# Side-chain swaps in a minibinder against a RelE/ParE family toxin

The target is a RelE/ParE family toxin from a type II toxin-antitoxin system of Aeromonas hydrophila.

Target sequence: MFNVSITQTAIECALDIEAFNTPKLGQDKAQALAESLLDDAEEHLSENPMRFRVCPSLASFGVVIRERIDDRRYRTLFSVDEVKGSVEVLLILHERQDIQGALTRHLLSYKLE

The site is largely hydrophobic. On the target, a short helix carrying Leu58, Ser60 and Phe61 runs into a loop from Gly62 to Ile65. Another helix contributes Gln100, Leu103 and Leu107, and a strand adds Leu90 and Leu91. The binder has 67 residues and approaches with its first helix, the end of its second helix and part of its sheet.

Starting binder: MSKLEILLLIMIALSGILSPEEMRKVEFVKKEDDGDIIFIYKVGDRYLEVTIFKDGDKLKPRIIEIN

This is the structural model for those sequences.
């Protein structure tokens, strides 16, 4: 069993998903969706997280980040530390969102110039 | 230093020199960690070194072409 932690950037992704879906689903259902994405990450990544493939577009930059894509078309991006037995959930995106856009939205405060 | 922040800094540094087409051809060569974090990339016949370093409270990239 791996210890799964949810990073602040992943929490912000979930909040963006909630906000994006609130007009159509209502706040209660949008919140439930966002919470389920976090719960599913903890459930599915705690056991054998290495079964999910390395994100190919990130591998070309020398960054090993794995992805789980669920049946609702959400992509959960995470890193695995096999030595510590831990998983860090880094981003949660709908399949149509690009990774660079997500990084810009969530890391801008570290990059104010 | 998070993997996401490092990735964004690498992309910023490379895009400052490389066209979008060249960005798609980037090959990771190696990573070195000697005080600063250094990534070596190959694009065609060119070798590029991206260094991630701390400048005060901020992380910044530096890029040079290696011959």
């Amino acid at each position: 069993m791996f210890n799964v932690s949810i990073t602040q950037t992943a929490i912000e992704c979930a909040l963006d998903i909630e906000a994006f879906n609130t007009p159509k689903l209502g706040q209660d259902k949008a919140q439930a969706l966002a919470e389920s994405l976090l719960d599913d990450a903890e459930e599915h990544l705690s056991e054998n997280p290495m079964r999910f493939r390395v994100c190919p577009s990130l591998a070309s930059f020398g960054v090993v980040i794995r992805e789980r894509i669920d049946d609702r078309r959400y992509r959960t991006l995470f890193s695995v530390d096999e030595v510590k037995g831990s998983v860090e959930v880094l981003l949660i995106l709908h399949e149509r969102q690009d990774i660079q856009g997500a990084l810009t939205r969530h890391l801008l405060s570290y990059k104010l110039e | 230093m998070s993997k996401l922040e490092i990735l964004l800094l690498i992309m910023i540094a490379l895009s400052g020199i490389l066209s979008p087409e060249e960005m798609r051809k980037v090959e990771f060569v190696k990573k070195e960690d000697d005080g600063d974090i250094i990534f070596i990339y190959k694009v065609g016949d060119r070798y590029l070194e991206v260094t991630i370093f701390k400048d005060g409270d901020k992380l910044k990239p530096r890029i040079i072409e290696i011959n």

All structures here are computed, and every change in binding is a model's prediction rather than a measurement. Each mutant is made from, and compared with, the best design so far, the incumbent. Swaps always refer to binder residues.

1. Met23→Ile + Phe28→Leu + Phe39→Leu leaves predicted binding about the same. In the binder's first strand, Leu28 still touches target Gly62 but loses the backbone hydrogen bond to target Ser60 and the packing on target Phe61. Meanwhile, Ile23 reaches target Gln100, and binder Arg24 forms a salt bridge with target Asp98. Gains and losses may cancel, and the starting design stays.

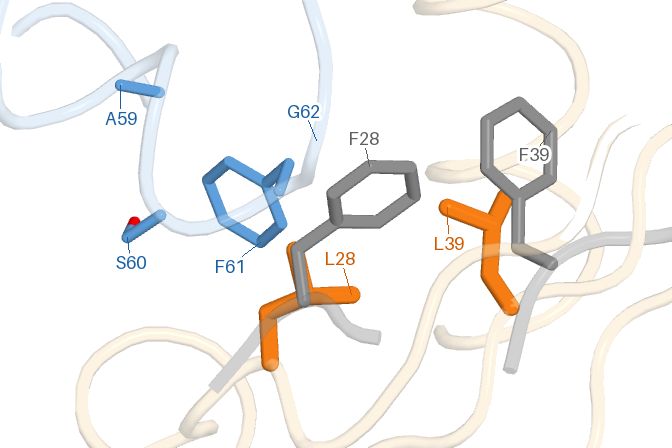
Phe28→Leu and Phe39→Leu beside target Ser60, Phe61 and Gly62, with old side chains gray, new ones orange and target residues blue. Only one of the repeated predictions is pictured each time, with dashes for its possible hydrogen bonds; the text goes by what most predictions agree on, which may be fewer bonds.

2. Leu8→Phe + Glu27→Ala + Phe28→Val + Tyr41→Glu is predicted to destabilize the complex severely, and the model cannot place the binder reliably. Tyr41, in the second strand, had packed on target Phe61 and hydrogen-bonded to its backbone. A carboxylate is a poor substitute for both roles, although any of the swaps could contribute.

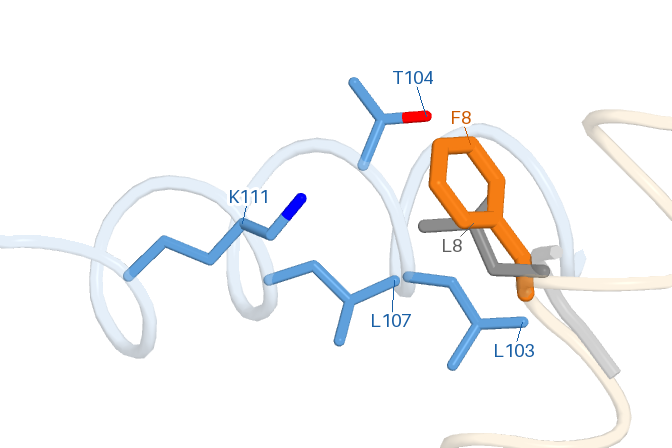
Leu8→Phe near target Leu103, Leu107 and Lys111.

3. With Phe28→Val + Tyr41→His, predicted binding is stronger. Val28 preserves the backbone pairing with target Ser60, while His41 keeps both the packing and the hydrogen bond at target Phe61. New contacts appear nearby: binder Leu7, Ile10 and Phe39 meet target Val63, Phe61 and Gly62, respectively. The smaller side chains perhaps let the binder settle closer. Both swaps enter the new incumbent.

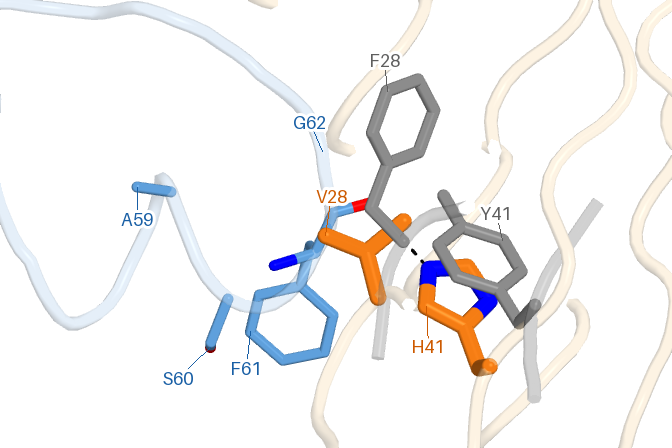
Phe28→Val and Tyr41→His around target Ser60, Phe61 and Gly62.

4. Leu4→Tyr + Leu8→Tyr + Ile10→Arg + Phe39→Ser makes predicted binding much weaker, with no trustworthy model of the complex. In the first helix, the leucines had lain against target Leu90, Leu107 and Leu108, and Ile10 against target Phe61. Bringing hydroxyls and a charge to these nonpolar contacts is probably costly, as may be removing the ring over target Gly62.

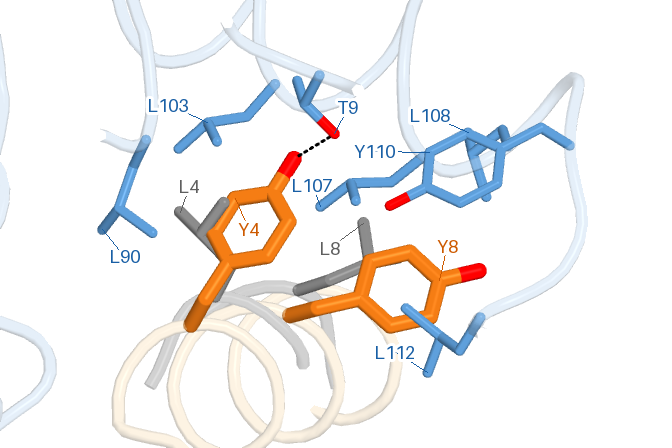
Leu4→Tyr and Leu8→Tyr near target Leu90, Leu107 and Leu108.

5. Glu5→Ser + Ile10→Val + Met23→Leu + Lys31→Gly is predicted to destabilize the complex greatly. Val10 still meets target Phe61, but Leu23 only grazes the ring and binder Val26 loses it. Gly31 has no side chain to replace the lysine's hydrogen bond to the target Gly62 backbone. A looser hold on this part of the site is the likely explanation.

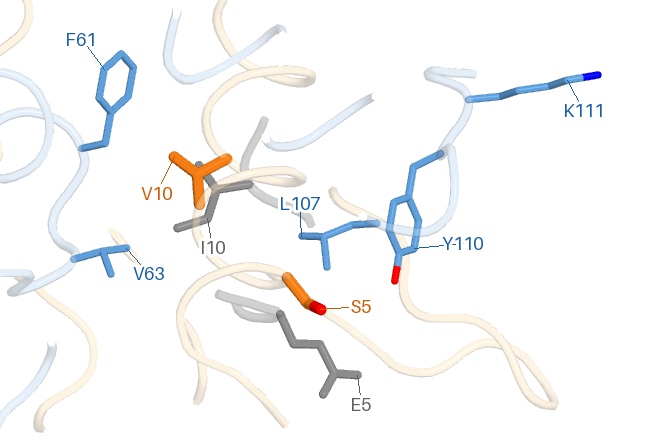
Glu5→Ser and Ile10→Val with target Phe61, Leu107 and Tyr110.

6. For Lys3→Tyr + Leu7→Phe, predicted binding is far weaker. Near the start of the first helix, Tyr3 packs on target Ile65 and Ser79 but gives up the hydrogen bond to the target Val64 backbone. Phe7 has the same target neighbours as the leucine: Leu58, Phe61, Val63 and Leu103. The ring may fit that pocket poorly, but its effect cannot be separated from the lost bond.

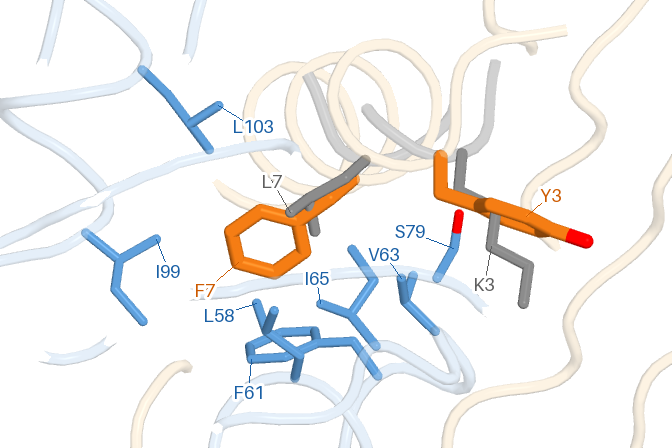
Lys3→Tyr and Leu7→Phe among target Leu58, Phe61, Val63, Ile65 and Leu103.

7. Leu7→Thr + Ile10→Val weakens predicted binding sharply and leaves the binder's position uncertain. Both swaps shorten side chains facing target Phe61, and threonine brings a hydroxyl to the hydrophobic pocket. Poorer filling is a plausible cause. Both new residues are also beta-branched, a shape that helices favor less than leucine.

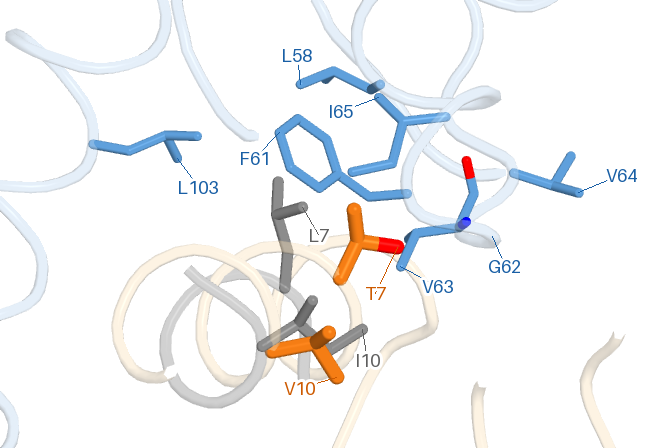
Leu7→Thr and Ile10→Val, laid onto the earlier design's pose, near target Leu58, Phe61, Val63 and Leu103.

8. Lys3→Glu + Arg24→Tyr + Ile37→Leu is predicted to stabilize the complex. Despite the reversed charge, Glu3 retains a hydrogen bond to the target Val64 backbone, and it packs on target Ile65 and Ser79. In the second helix, Arg24 had no lasting partner, whereas Tyr24 hydrogen-bonds to target Asp98 and packs against it and target Gln100. That added patch could explain the gain, since Leu37 stays off the interface. All three swaps are carried forward.

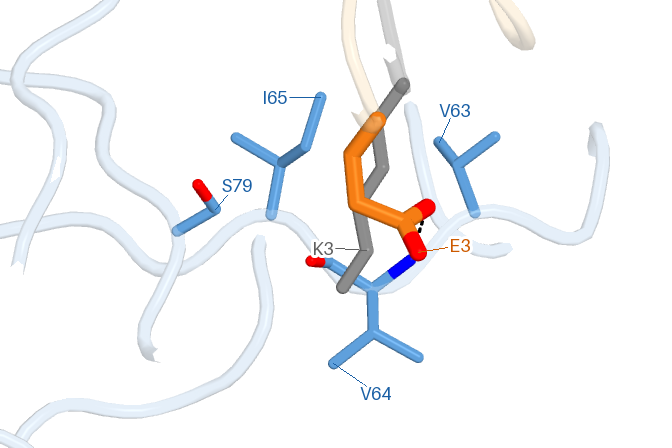
Lys3→Glu beside target Val63, Val64, Ile65 and Ser79.

9. Ile10→Met + Val26→Phe gives much weaker predicted binding, and the binder docks differently. Both original residues packed on target Phe61, and Val26, in a loop, also made a backbone hydrogen bond to target Ser60. Now Met10 lies against target Leu58 and Ile65, while Phe26 has no settled contact. The original arrangement may lack room for these larger side chains.

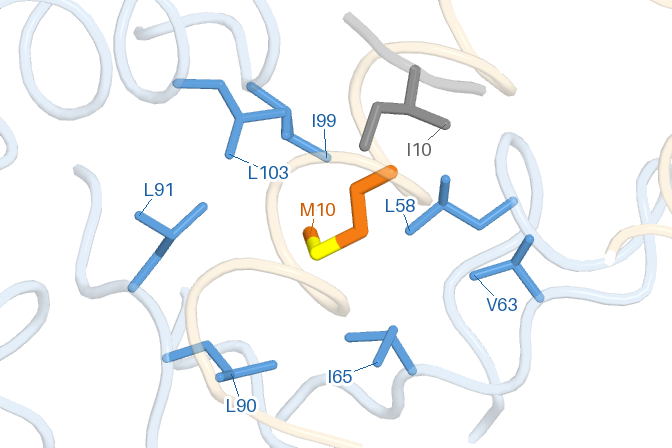
Ile10→Met, with the old binder laid onto the new pose, near target Leu58, Val63 and Ile65.

10. Ile6→Leu + Met11→Phe + Val28→Ala + Lys58→Tyr is predicted to destabilize the complex heavily, and no reliable docking emerges. Flexible Met11 had fitted among target Phe61, Leu103 and Leu107, where a rigid ring might crowd its neighbours. Ala28 also offers less surface to the target's Ser60 to Gly62 stretch. The individual effects remain unresolved.

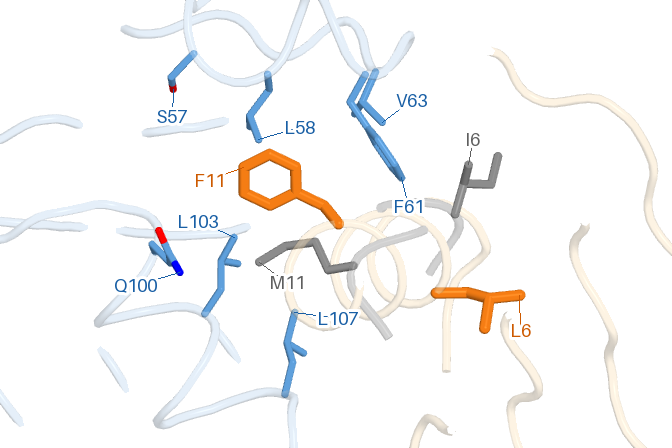
Ile6→Leu and Met11→Phe near target Phe61, Val63, Leu103 and Leu107.

11. Predicted binding is far weaker with Leu7→Arg + Leu8→Phe + Leu14→Met + Phe39→Tyr, again without a dependable placement. Arg7 is the chief suspect, because it would bury a charge where leucine sat among target Leu58, Phe61, Val63 and Leu103. The other swaps are chemically milder, though Met14 does alter another neighbour of target Phe61.

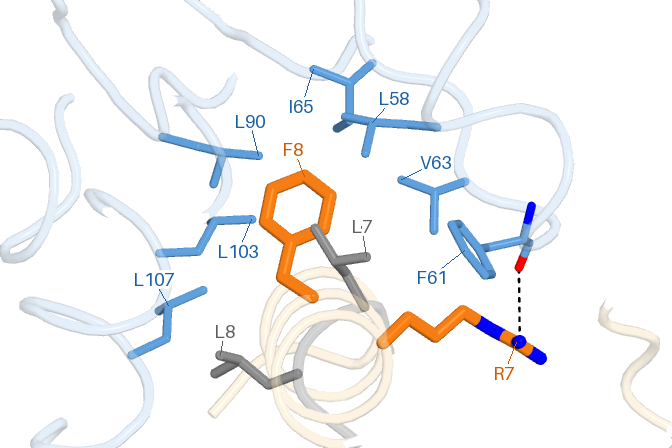
Leu7→Arg and Leu8→Phe near target Leu58, Phe61, Leu103 and Leu107.

12. Leu8→Phe + Ile12→Glu + Lys58→Glu makes little difference to predicted binding, so the incumbent stays. Phe8 extends beyond target Leu107 to target Leu103, His106 and Tyr110, while the glutamates lose only glancing contacts with the target's tail. More contact need not mean a better complex. The ring's acceptance here suggests that it was not the main problem in mutants 2 and 11.

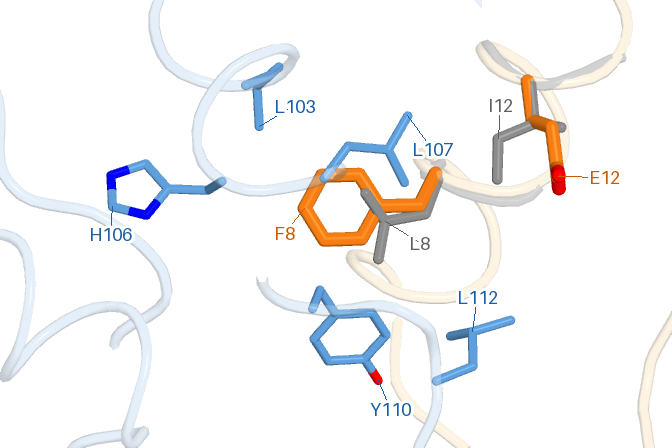
Leu8→Phe and Ile12→Glu by target Leu103, His106, Leu107, Tyr110 and Leu112.

13. Leu8→Phe + Ser15→Met + Phe39→Tyr + Lys58→Glu is also roughly neutral for predicted binding. Phe8 again spreads along the target helix, and Tyr39 covers target Gly62 as phenylalanine did. Met15 only brushes target Thr104 and Leu107, while binder Met11 slips off target Phe61, possibly offsetting any gain. None of these swaps is retained.

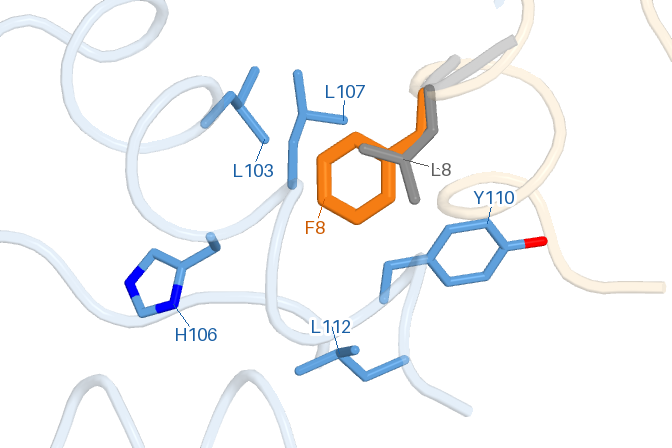
Leu8→Phe against target Leu103, Leu107 and Tyr110.

14. With Ser2→Asn + Ile12→Lys + Ser15→Met + Leu59→Tyr, predicted binding is much stronger. Ser15 had no steady partner, but Met15 now packs on target Thr104, Leu107 and Leu108. At the other end of the first helix, Asn2 settles on target Leu90, and binder Leu4 and Leu8 gain target Leu91 and Leu103, respectively. Lys12 and Tyr59 make little or no contact. Better seating of the whole helix seems likely, though Met15 brought no net gain in mutant 13 and cannot take sole credit. This becomes the incumbent.

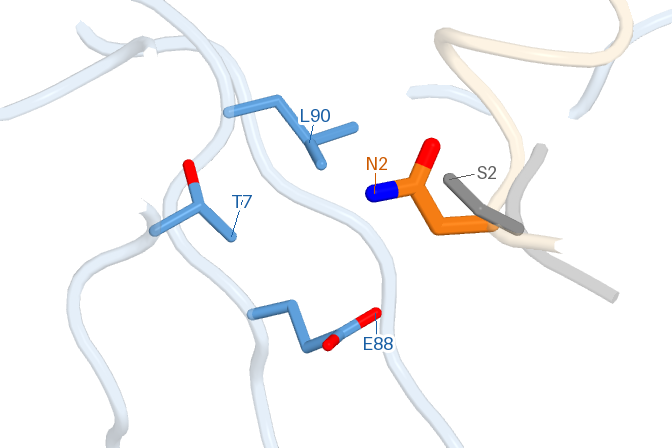
Ser2→Asn beside target Thr7, Glu88 and Leu90.

15. Glu3→Arg + Leu8→Arg + Lys12→Asn is predicted to destabilize the complex. Arg3 keeps the hydrogen bond to the target Val64 backbone and adds one to that of target Val80. However, Arg8 leaves target Leu103 and Leu107 for Leu108, and binder Ile6, Leu7 and Met15 each lose a hydrophobic partner. The lost packing appears to outweigh the extra bond.

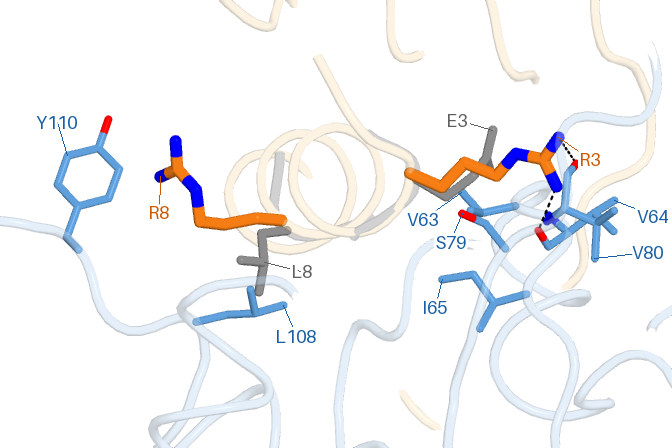
Glu3→Arg and Leu8→Arg with target Val64, Val80 and Leu108.

16. Leu7→Ser + Leu8→His + Val26→Ala + Lys31→Arg leaves predicted binding far weaker. Ser7 no longer reaches target Leu58 or Leu103, His8 also loses target Leu103, and Ala26 lets go of target Phe61. Binder Asn2 and Met15 shed contacts too. Arg31 preserves the hydrogen bond to target Gly62, so the depleted hydrophobic core is the likelier cause.

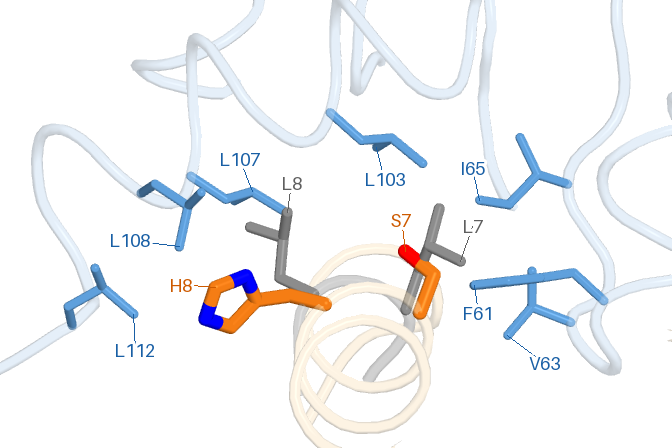
Leu7→Ser and Leu8→His near target Phe61, Val63, Leu103 and Leu107.

17. Glu27→Gln + Phe39→Tyr + Ile40→Val + Ile66→Leu has no clear effect on predicted binding. Gln27 rests more fully on target Ser60, Tyr39 maintains the contact with target Gly62, and the other two residues remain off the interface. The sheet seems to tolerate these conservative swaps, but the incumbent is unchanged.

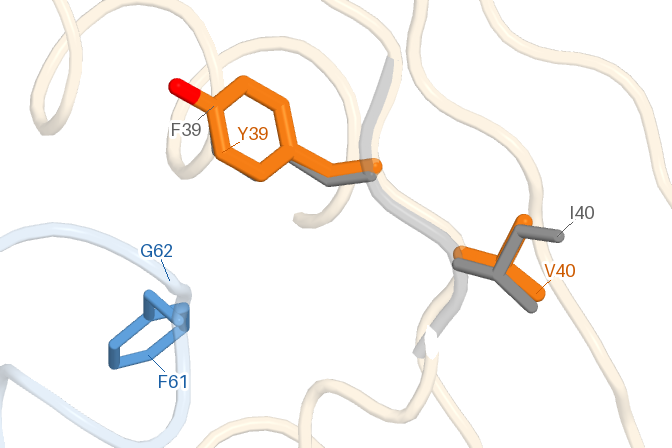
Phe39→Tyr and Ile40→Val, shown with target Phe61 and Gly62.

18. Leu4→Lys + Leu7→Gln + Lys31→Arg + His41→Arg is predicted to destabilize the complex drastically, with no convincing bound arrangement. Leu4 had packed on target Thr9, Leu90 and Leu91, and Leu7 had filled the pocket beside target Phe61. Polar replacements probably undermine both anchors, while Arg41 removes a ring that lay against target Phe61.

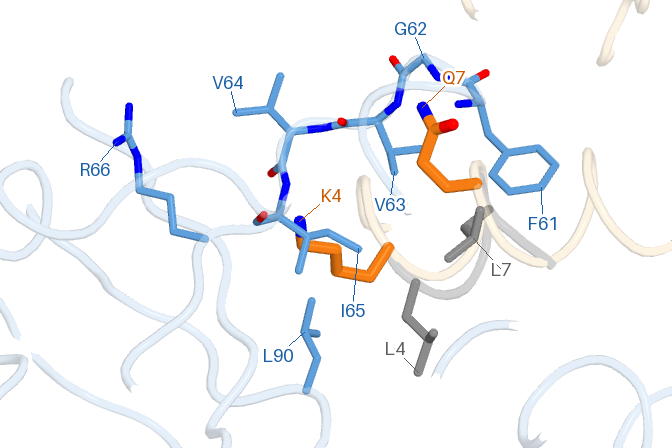
Leu4→Lys and Leu7→Gln, laid onto the earlier design's pose, near target Phe61, Val63, Ile65 and Leu90.

19. For Glu3→Ser + Leu4→Val + Leu8→Ser + Val26→Lys, predicted binding is much weaker. Ser3 loses the hydrogen bond to target Val64, Val4 loses target Thr9 and Leu91, and Ser8 only skims the target helix. Lys26 still engages target Ser60 and Phe61, but binder Asn2, Met15 and Tyr24 all lose packing. The shorter side chains probably leave the first helix poorly supported.

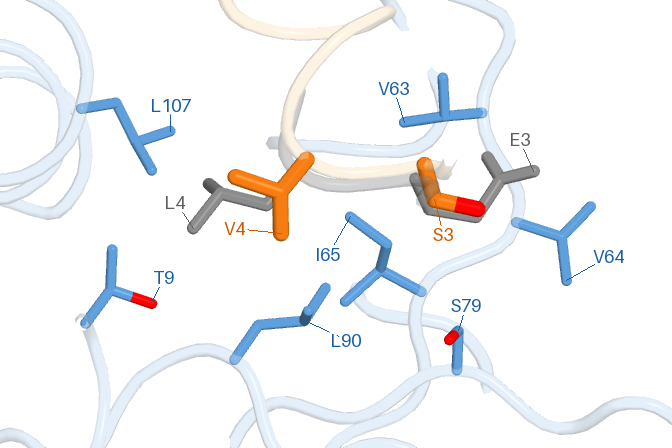
Glu3→Ser and Leu4→Val near target Thr9, Val64, Ile65 and Leu90.

The best design overall is mutant 14, which also carries the swaps of mutants 3 and 8. Its interface is modelled with confidence, and its predicted binding is much stronger than that of the starting design.

Final binder: MNELEILLLIMKALMGILSPEEMYKVEVVKKEDDGDLIFIHKVGDRYLEVTIFKDGDKYKPRIIEIN

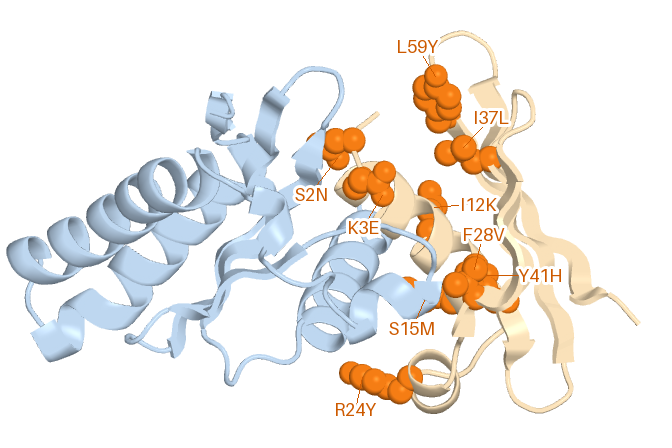
The whole final complex, with the target pale blue, the binder pale orange and side chains that differ from the start as orange spheres.

The predictions favor a closely fitted hydrophobic face on the binder's first helix. Leu7 occupies the pocket formed by target Leu58, Phe61, Val63 and Leu103, while Leu4 covers target Leu90 and Leu91. Position 8 accepts leucine or phenylalanine against target Leu107, and Met15 can extend that patch. Binder Ile10, Met11, Leu14, Met23 and Val26 surround target Phe61 with medium-sized nonpolar side chains.

Around this core, the models favor hydrogen bonds to the target backbone: Glu3 to target Val64, Val28 to target Ser60, Lys31 to target Gly62 and His41 to target Phe61. Tyr24 adds both packing and a hydrogen bond at target Asp98.

The swaps to avoid are charged or small polar residues at binder positions 4, 7 and 8, charges at 41, and changes in size or shape at 7, 10 and 26. These preferences are inferred from combined swaps, and whether any of the designs really binds remains unknown.